This target is the glutamate synthase alpha subunit C-terminal domain-containing protein from Bacillota, or possibly one domain of it. The binder is a 63-residue minibinder. Nothing here has been measured in a laboratory: the structures are computed, and each effect is judged by how a structure prediction model rates the interface.

Target sequence: MIITAGKRSFQELNNEIRGMLLSEDMIRVEDVNGQRYIGAALDKGKTIEIHGTPGNDMGAYLNGGNIEVYGNGQEAVGNTMGGGSVTIHGHVGDTLGYAMRDGDIFVEKRAGSRAGIHMKEFHELLPVVVIGGVAGAFLGEYMAGGILIVLGLDNSEKLPIVGPHCATGMHGGRIFIRGEVPQENISEHITAVKELDSRDTDELQRHVRAYCEKFGKSFDEIMSVPFTKLVPTTSRPYANLYTPN

Starting binder sequence: SAEYFFEALEDFSKYVVEFLDSDDDDDKEEVRKKLEELKEELKSSPDKELYNVVSNFIDEEFS

Structure prediction before any mutation:
């Protein structure tokens, strides 16, 4: 079942999408040109395949559904999503995964500023964001939980893998960055960990493998570069690393 | 109506931002009241998905 977006308003387009999903489990939307809120609150068992560029708040409050984009996303992809999966075969704009609670987002290429802002985990709810390219400023700002991964692939412009003010206000979760992180870009009160334990390694590998499967990338090639983990600096992590005398 | 669904999305988005920008318990409690009001309005709506999303957010943040 195919819907053509074209020049239609986001209200008109989303009304047709929601209407078709009453009887269909999977739809394809073609010629998407900036319409807002595509896939908002999409429930488990439903899939939207998007061809073009969805507008802001694509997949907002996703509730277990699946969205796949053949094109670029804009701002606030996966805004406050509570489950499901978003896959983008392109770039995204700012605030990727704003206040994300659960589910996963896979971006093949770069993300803008403030990716992962306010991400939070709660009990079994564990949000995951994987960025294939480089990320902008304020990566993981105010992050309280979850997993944020930046691979830095296809960086012919030789941009820094993350921008300035990385992890500002971060107080939970973990950020995995492939390779070296420019120290001047890491915010105060953040610890860079180079030796990942087996839990970190298993976790990282699961999500990188998923990324590779979605975008046809080499897992072995990507994992041939060691990763740096960023976590909040607290007195408790250093206590765990030292044997008391 | 369809117009109501998008109005509710806009309201919820606004309240999530207000909640996350709030520094003190009184401000967060004011947002909680707005969220409960939105949830109550959504009970009479055919949009069960958005009702469940708002309800879950309240339970996760204010329980």
């Amino acid at each position: 079942m195919i819907i053509t977006a074209g020049k239609r308003s986001f209200q008109e387009l989303n009304n047709e999408i929601r209407g078709m999903l009453l009887s269909e489990d999977m739809i394809r939307v073609e010629d998407v040109n900036g319409q807002r809120y595509i896939g908002a609150a999409l429930d488990k068992g439903k899939t939207i395949e998007i061809h073009g560029t969805p507008g802001n708040d694509m997949g907002a409050y996703l509730n277990g559904g699946n969205i796949e984009v053949y094109g670029n996303g804009q701002e606030a992809v996966g805004n406050t999503m509570g489950g499901g999966s978003v896959t983008i075969h392109g770039h995204v704009g700012d605030t990727l995964g704003y206040a994300m609670r659960d589910g996963d987002i896979f971006v093949e290429k770069r993300a803008g500023s403030r990716a992962g802002i306010h991400m939070k985990e709660f009990h079994e709810l564990l949000p995951v964001v994987v960025i294939g390219g480089v990320a902008g400023a304020f990566l993981g700002e105010y992050m309280a939980g979850g997993i944020l991964i930046v691979l830095g692939l296809d960086n012919s412009e030789k941009l820094p893998i993350v921008g300035p003010h990385c992890a500002t206000g971060m107080h939970g979760g973990r950020i995995f960055i492939r390779g070296e992180v420019p120290q001047e870009n890491i915010s105060e009160h953040i610890t860079a960990v180079k030796e990942l334990d087996s839990r970190d390694t298993d976790e990282l590998q699961r999500h990188v493998r998923a990324y590779c499967e979605k975008f046809g990338k080499s897992f072995d090639e990507i994992m041939s570069v060691p990763f740096t983990k960023l976590v909040p600096t607290t007195s408790r992590p250093y206590a765990n690393l030292y044997t008391p005398n | 109506s369809a117009e109501y669904f998008f109005e509710a999305l806009e309201d919820f988005s606004k309240y999530v931002v207000e909640f996350l920008d709030s520094d003190d318990d009184d401000d967060k409690e004011e947002v909680r009241k707005k969220l409960e009001e939105l949830k109550e309005e959504l009970k009479s709506s055919p949009d069960k998905e958005l009702y469940n999303v708002v309800s879950n957010f309240i339970d996760e943040e204010f329980s």

The site combines a target helix, carrying Phe10, Gln11, Asn14, Asn15 and Arg18, with loops that supply Arg36, Tyr37, Ala41, Asp43, Tyr61, Asn63, Tyr98, Arg101, His118, Lys120 and Phe122. It is therefore part aromatic, part polar and, in places, positively charged. The binder meets it with its first helix (Phe5 to Leu20), its third helix (Glu49 to Glu61) and Asp47 in the loop before that. Each round tests substitutions on the baseline, meaning the best design so far.

The first round combines Phe6→Tyr + Glu10→Asp + Glu60→Gln. In the binder's first helix, Phe6 packs against target Phe10, Gln11, Asn14 and Tyr37, while Glu10 forms a salt bridge with Arg36 and a hydrogen bond to Tyr37. Glu60, in the third helix, only grazes the target around Phe122. Would the trio hurt how this binder sticks to the target?

Result: No, it should help, and by a large margin. All three substitutions join the baseline. Tyr6 still packs on the target helix and adds hydrogen bonds to Asn15 and to the backbone of Gln11 and Asn15. Asp10 keeps both of Glu10's polar contacts, and Gln60 packs on Phe122. Tyrosine's added hydroxyl suits this polar helix, but the round cannot divide the credit.

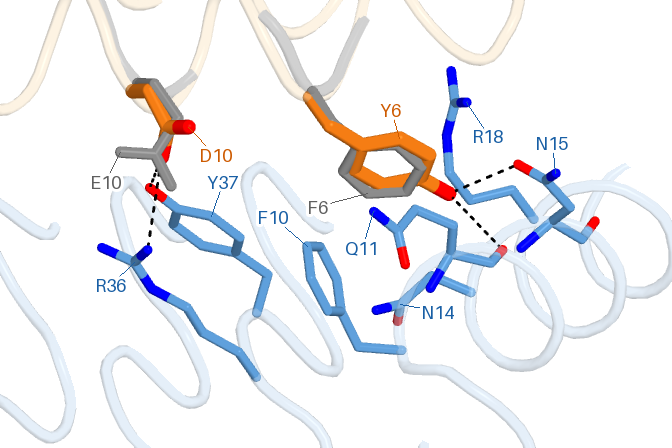
Binder Phe6→Tyr and Glu10→Asp, with the old side chains gray, the new ones orange and target residues including Phe10, Asn15, Arg36 and Tyr37 blue. The close-ups each come from a single predicted structure, whose polar contacts are dashed; the description keeps to bonds found in a majority of the models.

Next comes Asp47→Ala. Asp47 sits in the binder's loop and forms a salt bridge with target Arg18. Is removing that charge likely to be harmful to binding?

Result: No, it is likely neutral, so the baseline stays as it is. Ala47 has no steady contact with the target, but binder Glu49 now pairs with Arg18. That replacement salt bridge may offset the loss.

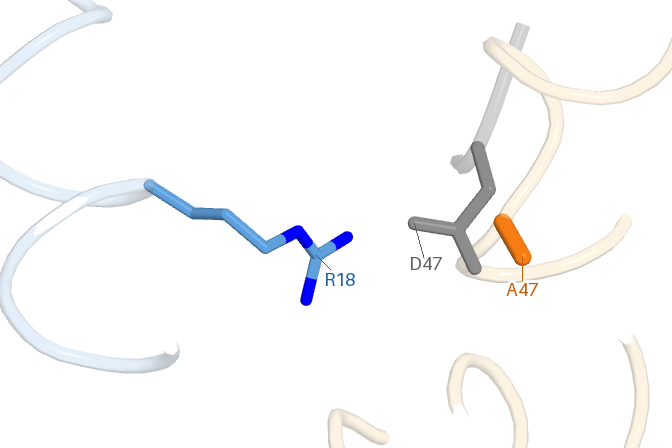
Binder Asp47→Ala beside target Arg18.

Now take Leu20→Ile, near the end of the binder's first helix, where Leu20 packs on target Tyr98 and His118. Does this swap of one greasy residue for another make a better binder?

Result: No, a much worse one is predicted, and Leu20 stays. Ile20 keeps His118 but loses Tyr98. Isoleucine is just as greasy but branches closer to the backbone, so shape may matter here, though the contacts only partly explain so large a drop.

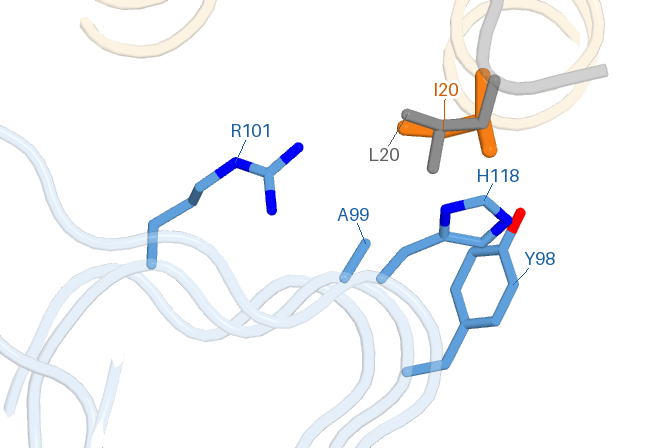
Binder Leu20→Ile near target Tyr98, Ala99, Arg101 and His118.

The next round tries Asp10→Gln. In the baseline, Asp10 forms a salt bridge with target Arg36 and a hydrogen bond to Tyr37. Had the designers chosen glutamine, would the binder have held onto the target more firmly?

Result: No, far less firmly, according to the prediction. The baseline keeps Asp10. Gln10 packs on Tyr37 but has no charge with which to pair with Arg36, and that is the likely cost.

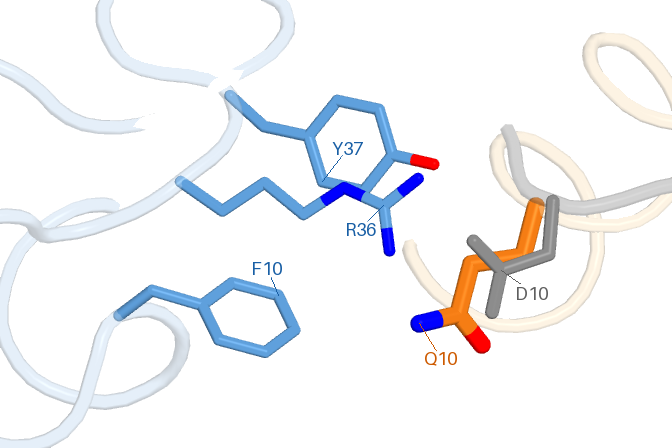
Binder Asp10→Gln near target Phe10, Arg36 and Tyr37.

Consider Glu61→Tyr, near the end of the binder's third helix. Glu61 forms salt bridges with target Arg101 and Lys120. Would an aromatic ring here hurt how the binder sticks?

Result: Yes, it's predicted to hurt badly, and Glu61 remains. Tyr61 of the binder packs on target Phe122 but gives up both salt bridges, and Asp10's bridge to Arg36 disappears as well. Losing negative charge beside two positive residues is the probable reason.

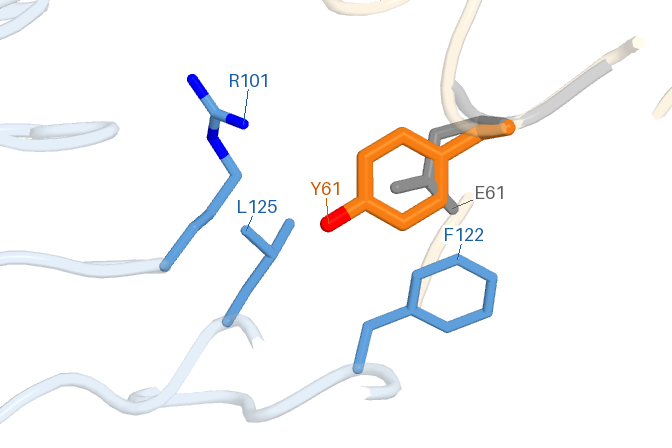
Binder Glu61→Tyr near target Arg101, Phe122 and Leu125, with the old binder laid onto the new pose.

Three substitutions arrive together: Phe5→Tyr + Ser13→Ala + Glu61→Ala. Phe5 packs on target Arg18, Ser13 makes a hydrogen bond to target Tyr61 through its own backbone, and Glu61 bridges Arg101 and Lys120. Is this set likely to be harmful to binding?

Result: Yes, likely very harmful, and none of it is carried forward. The model cannot settle on a placement for the binder, so there are no new contacts to interpret. Losing Glu61's charge may contribute, but the three effects cannot be separated.

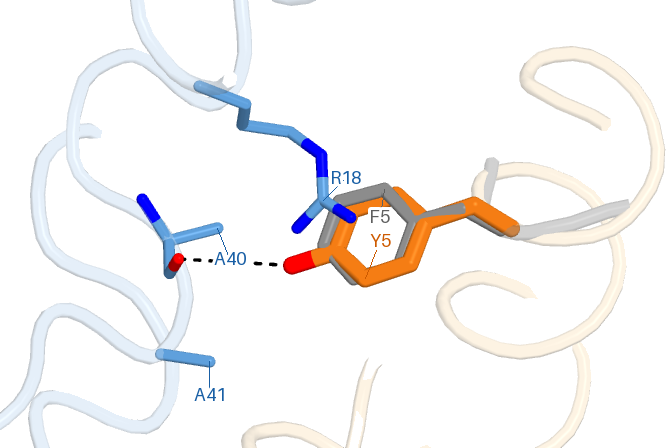
Binder Phe5→Tyr near target Arg18, Ala40 and Ala41.

Val53→Ile adds a single carbon in the middle of the binder's third helix. Val53 packs on target Tyr61 and Asn63. Does the larger side chain make this binder a better binder?

Result: No, a far worse one is predicted, and Val53 stays. Ile53 keeps both contacts and gains Ala41, while binder Asp21 gains a hydrogen bond to His118. The listed contacts do not explain the drop.

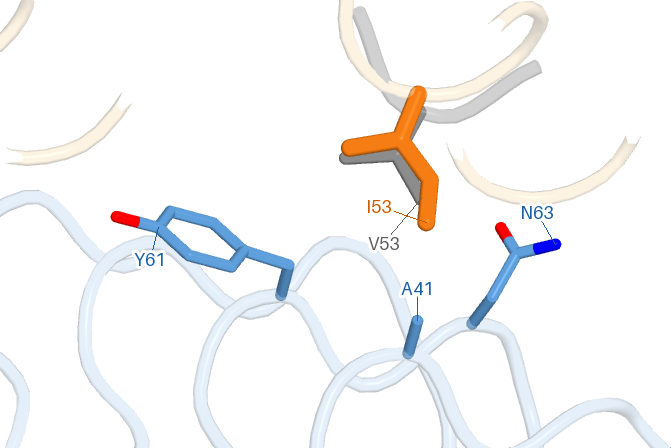
Binder Val53→Ile near target Ala41, Tyr61 and Asn63.

Another trio follows: Phe12→Leu + Leu20→Ile + Glu61→Asn. Phe12 packs on target Tyr61, Leu20 on Tyr98 and His118, and Glu61 bridges Arg101 and Lys120. Had the designers chosen all three, would the binder have held on more firmly?

Result: No, far less firmly, by the model's estimate. The baseline does not change. Leu12 and Ile20 keep their predecessors' packing, but Asn61 manages only a hydrogen bond to Arg101, and Asp10 loses Arg36. Weaker charge pairing may be part of the cause; Leu20→Ile also scored far worse alone.

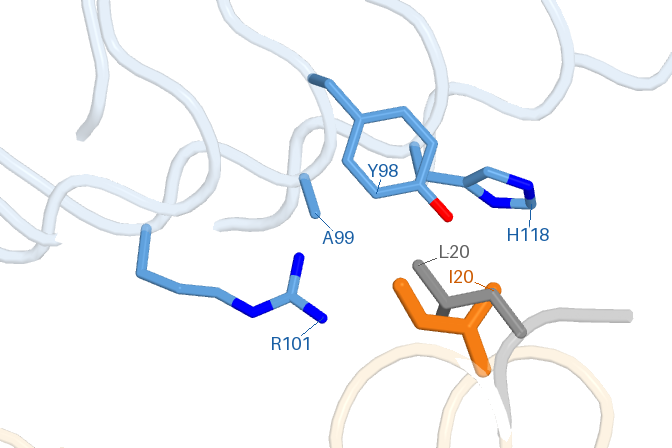
Binder Leu20→Ile, from the three-part round, near target Tyr98, Ala99, Arg101 and His118.

Phe12→Asn tests the same first-helix position by itself. The baseline's Phe12 packs on target Tyr61. Would asparagine hurt how this binder sticks to the target?

Result: Yes, severe harm is predicted, and Phe12 is retained. Asn12 scarcely reaches Tyr61, and nearby contacts from Tyr6 and Leu9 thin out. A small polar side chain is probably a poor partner for that aromatic ring.

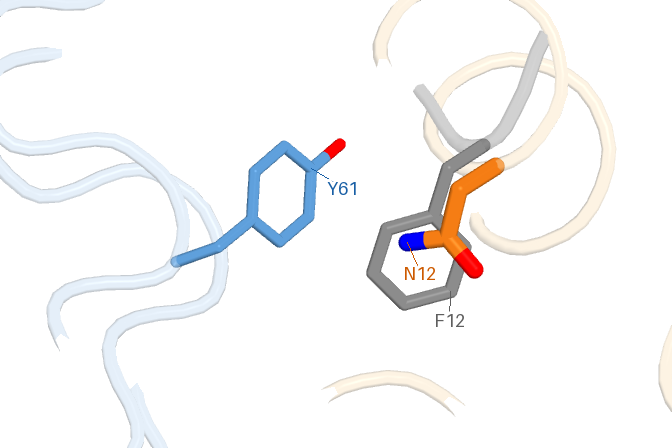
Binder Phe12→Asn beside target Tyr61.

Glu49→Ala is next, at the start of the binder's third helix. Glu49 packs on target Asp43, which carries the same negative charge. Is trimming it to alanine likely to be harmful to binding?

Result: No, it is likely beneficial, and Ala49 enters the baseline. It packs on Ala41, Asp43 and Asn63, while binder Leu50 gains packing on Tyr61 and Phe12 on Thr80. Relief from the repulsion between like charges is a plausible reason.

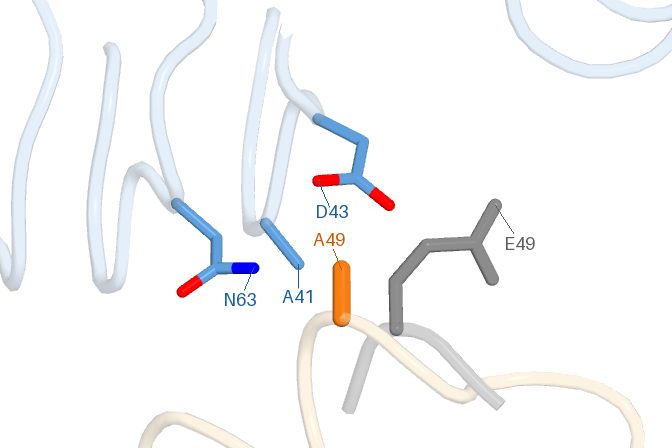
Binder Glu49→Ala near target Ala41, Asp43 and Asn63.

One position along, Leu50 now packs on target Tyr61. The substitution is Leu50→Glu. Does a charged residue here make the binder better?

Result: No, a far worse one is predicted, so Leu50 stays. The model finds no dependable placement for this variant, leaving no contacts to compare. Putting a charge where a greasy residue met an aromatic ring is the likely problem.

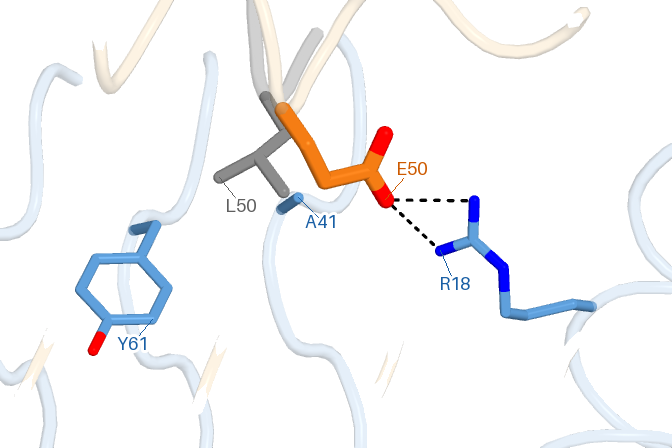
Binder Leu50→Glu near target Arg18, Ala41 and Tyr61.

Position 53 returns with Val53→Gln. Val53 still packs on target Tyr61 and Asn63. Had the designers chosen this polar residue, would the binder have held onto the target more firmly?

Result: Yes, more firmly, the model predicts, and Gln53 joins the baseline. It keeps both packing contacts and adds hydrogen bonds to Asn63 and to the backbone of Gly82. Those polar contacts probably account for the gain, even though Phe12 loses Thr80.

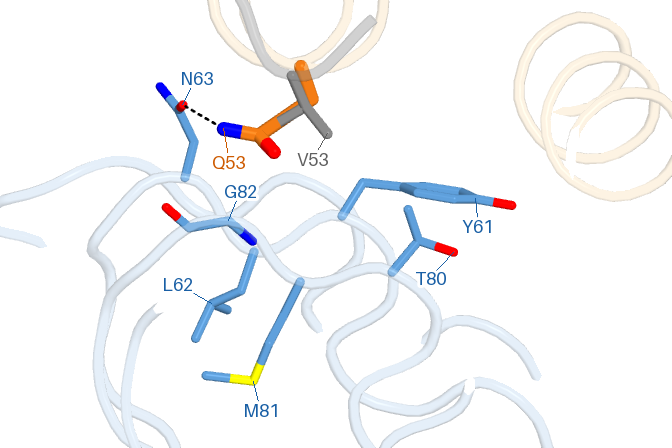
Binder Val53→Gln near target residues including Tyr61, Asn63 and Gly82.

The next combination is Leu9→Ile + Val17→Met + Gln53→Arg. Leu9 packs on target Tyr37, Ala40 and Tyr61, Val17 packs on Tyr98, and Gln53 has the contacts just described. Would these substitutions hurt how the binder sticks?

Result: Yes, they're predicted to hurt a great deal, and all three are dropped. Ile9 keeps only Tyr37, and Met17 still packs on Tyr98. Arg53 hydrogen-bonds to the backbone of Thr80 but loses the bond to Asn63, and Asp10 loses Arg36. Reduced packing and polar pairing may both matter; no single substitution can be blamed.

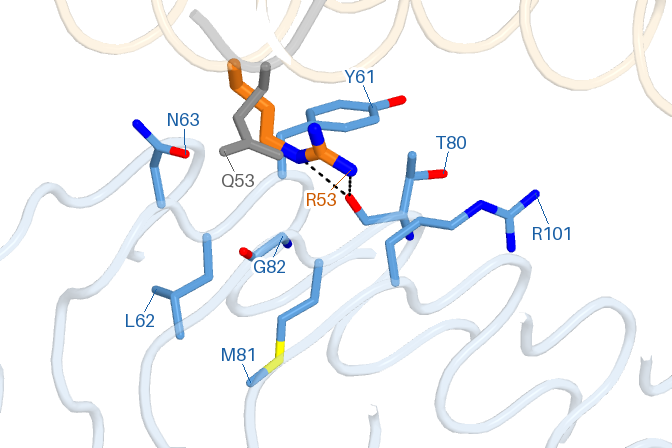
Binder Gln53→Arg near target residues including Tyr61, Asn63, Thr80, Gly82 and Arg101.

Now Phe12→Ala + Ala49→Asp + Glu61→Lys. Phe12 packs on target Tyr61, Ala49 on Ala41, Asp43 and Asn63, and Glu61 bridges Arg101 and Lys120. Is the set likely to be harmful to binding?

Result: Yes, likely very harmful, and the baseline is untouched. No reliable placement emerges. Asp49 would bring negative charge back near Asp43, and Lys61 would put positive charge near Arg101 and Lys120, so repulsion is a reasonable suspicion, though the shares remain unknown.

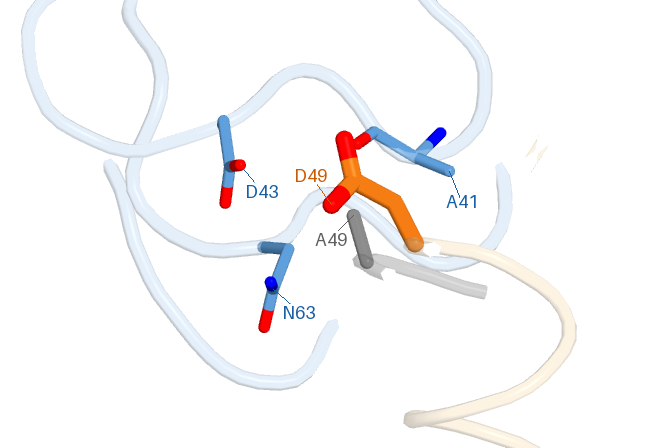
Binder Ala49→Asp near target Ala41, Asp43 and Asn63.

Leu20→Phe revisits the far end of the first helix, where Leu20 packs on target Tyr98 and His118. Does the aromatic ring make this binder a better binder?

Result: No, it's predicted to be no different, and Leu20 stays. Phe20 packs on Ala99 and His118, while binder Val16 picks up Tyr98. Glu61 loses its bridge to Arg101, but Gln53 and Gln60 gain hydrogen bonds to that residue. These gains and losses may roughly cancel.

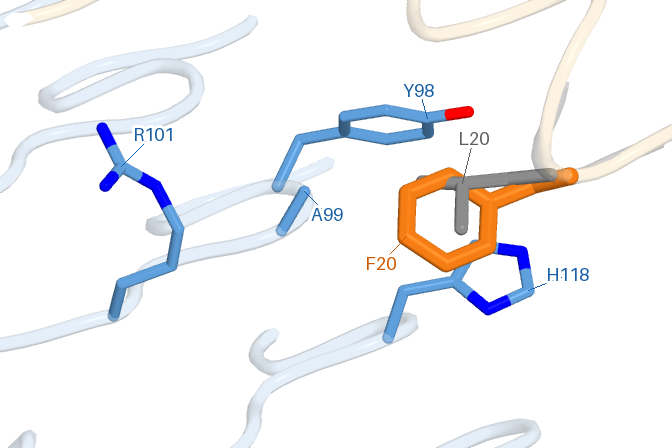
Binder Leu20→Phe near target Tyr98, Ala99, Arg101 and His118.

Leu50→Val keeps position 50 greasy but makes it smaller. Leu50 packs on target Tyr61. Had the designers chosen valine, would the binder have held on more firmly?

Result: No, far less firmly, the prediction says. Leu50 is kept. Val50 loses Tyr61 and has only a marginal contact with Ala41, so the shorter side chain probably leaves the ring poorly covered.

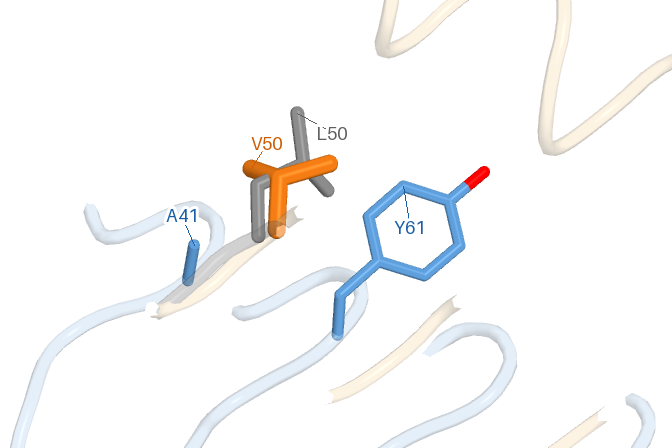
Binder Leu50→Val near target Ala41 and Tyr61.

Val17→Lys places a charged residue in the first helix, where Val17 packs on target Tyr98. Would this hurt how the binder sticks to the target?

Result: No, likely no real effect, so Val17 remains in the baseline. Lys17 also packs on Tyr98. Its long carbon chain can plausibly stand in for valine's greasy surface.

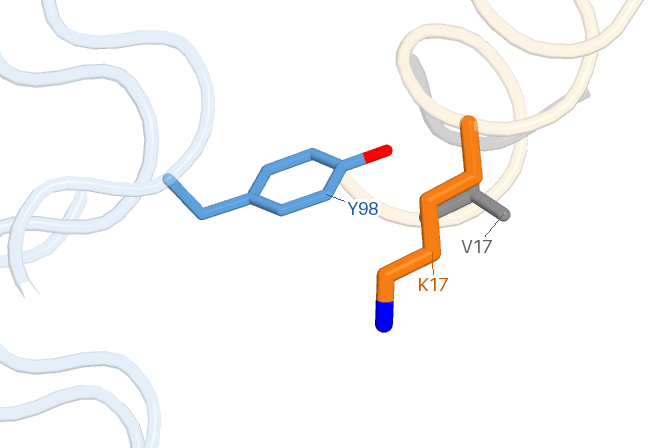
Binder Val17→Lys beside target Tyr98.

Last comes Val16→Tyr + Ala49→Val + Gln53→Ser. Val16 lies only lightly against target Thr80, Tyr98 and Ala99. Ala49 packs on Ala41, Asp43 and Asn63, and Gln53 bonds to Asn63 and the backbone of Gly82. Is this set likely to be harmful to binding?

Result: Yes, likely very harmful, and none of it is adopted. Tyr16 gains a hydrogen bond to Lys120, but Val49 shifts to Arg18. Ser53 packs on Ala41 and bonds to the backbone of Tyr61, losing Gln53's contacts. Serine's shorter reach may contribute, but the round does not isolate it.

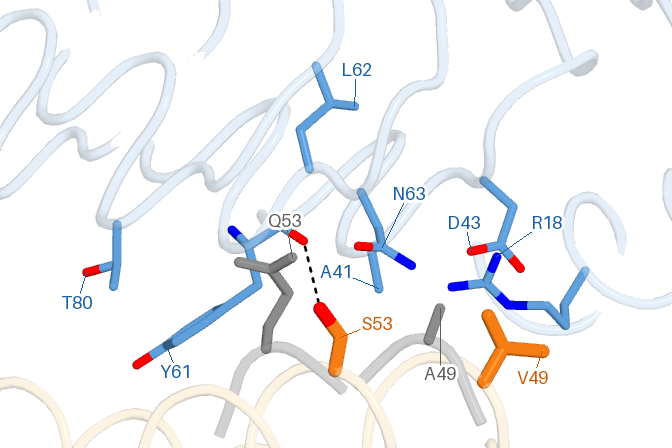
Binder Gln53→Ser and Ala49→Val near target residues including Arg18, Ala41, Asp43, Tyr61 and Asn63.

The overall best is therefore the baseline carrying Phe6→Tyr, Glu10→Asp, Glu60→Gln, Glu49→Ala and Val53→Gln. It is predicted to be far better than the start.

Final binder sequence: SAEYFYEALDDFSKYVVEFLDSDDDDDKEEVRKKLEELKEELKSSPDKALYNQVSNFIDQEFS

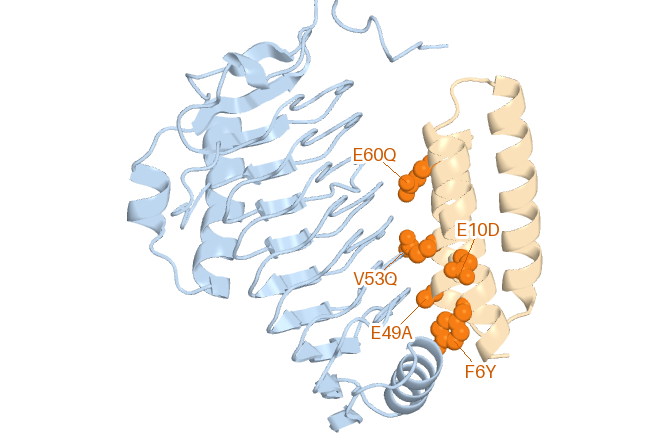
The whole final complex, with the target pale blue, the binder pale orange and the side chains that differ from the start shown as orange spheres.

What does this target want from a binder? The predictions favor greasy side chains of the right shape around its aromatic loops: phenylalanine at binder position 12 and leucine at 50, both facing Tyr61. Position 20 accepts leucine or phenylalanine but not isoleucine, and position 17 tolerates valine or lysine against Tyr98. They also favor negative charge where the target is positive: aspartate at 10 for Arg36, and glutamate at 61 for Arg101 and Lys120. Asp47 looks dispensable, at least when Glu49 can take over Arg18; that backup was not retested once position 49 became alanine. Near Asp43, small, uncharged alanine at 49 is preferred to glutamate. At 53, glutamine's hydrogen bonds beat valine's packing, while isoleucine does poorly. Tyrosine at 6 and glutamine at 60 belong to a successful combination, so their separate worth is unproven, as is the harm from arginine or serine at 53. Above all, the predictions advise against uncharged replacements at 10, polar ones at 12, and charged or shortened ones at 50.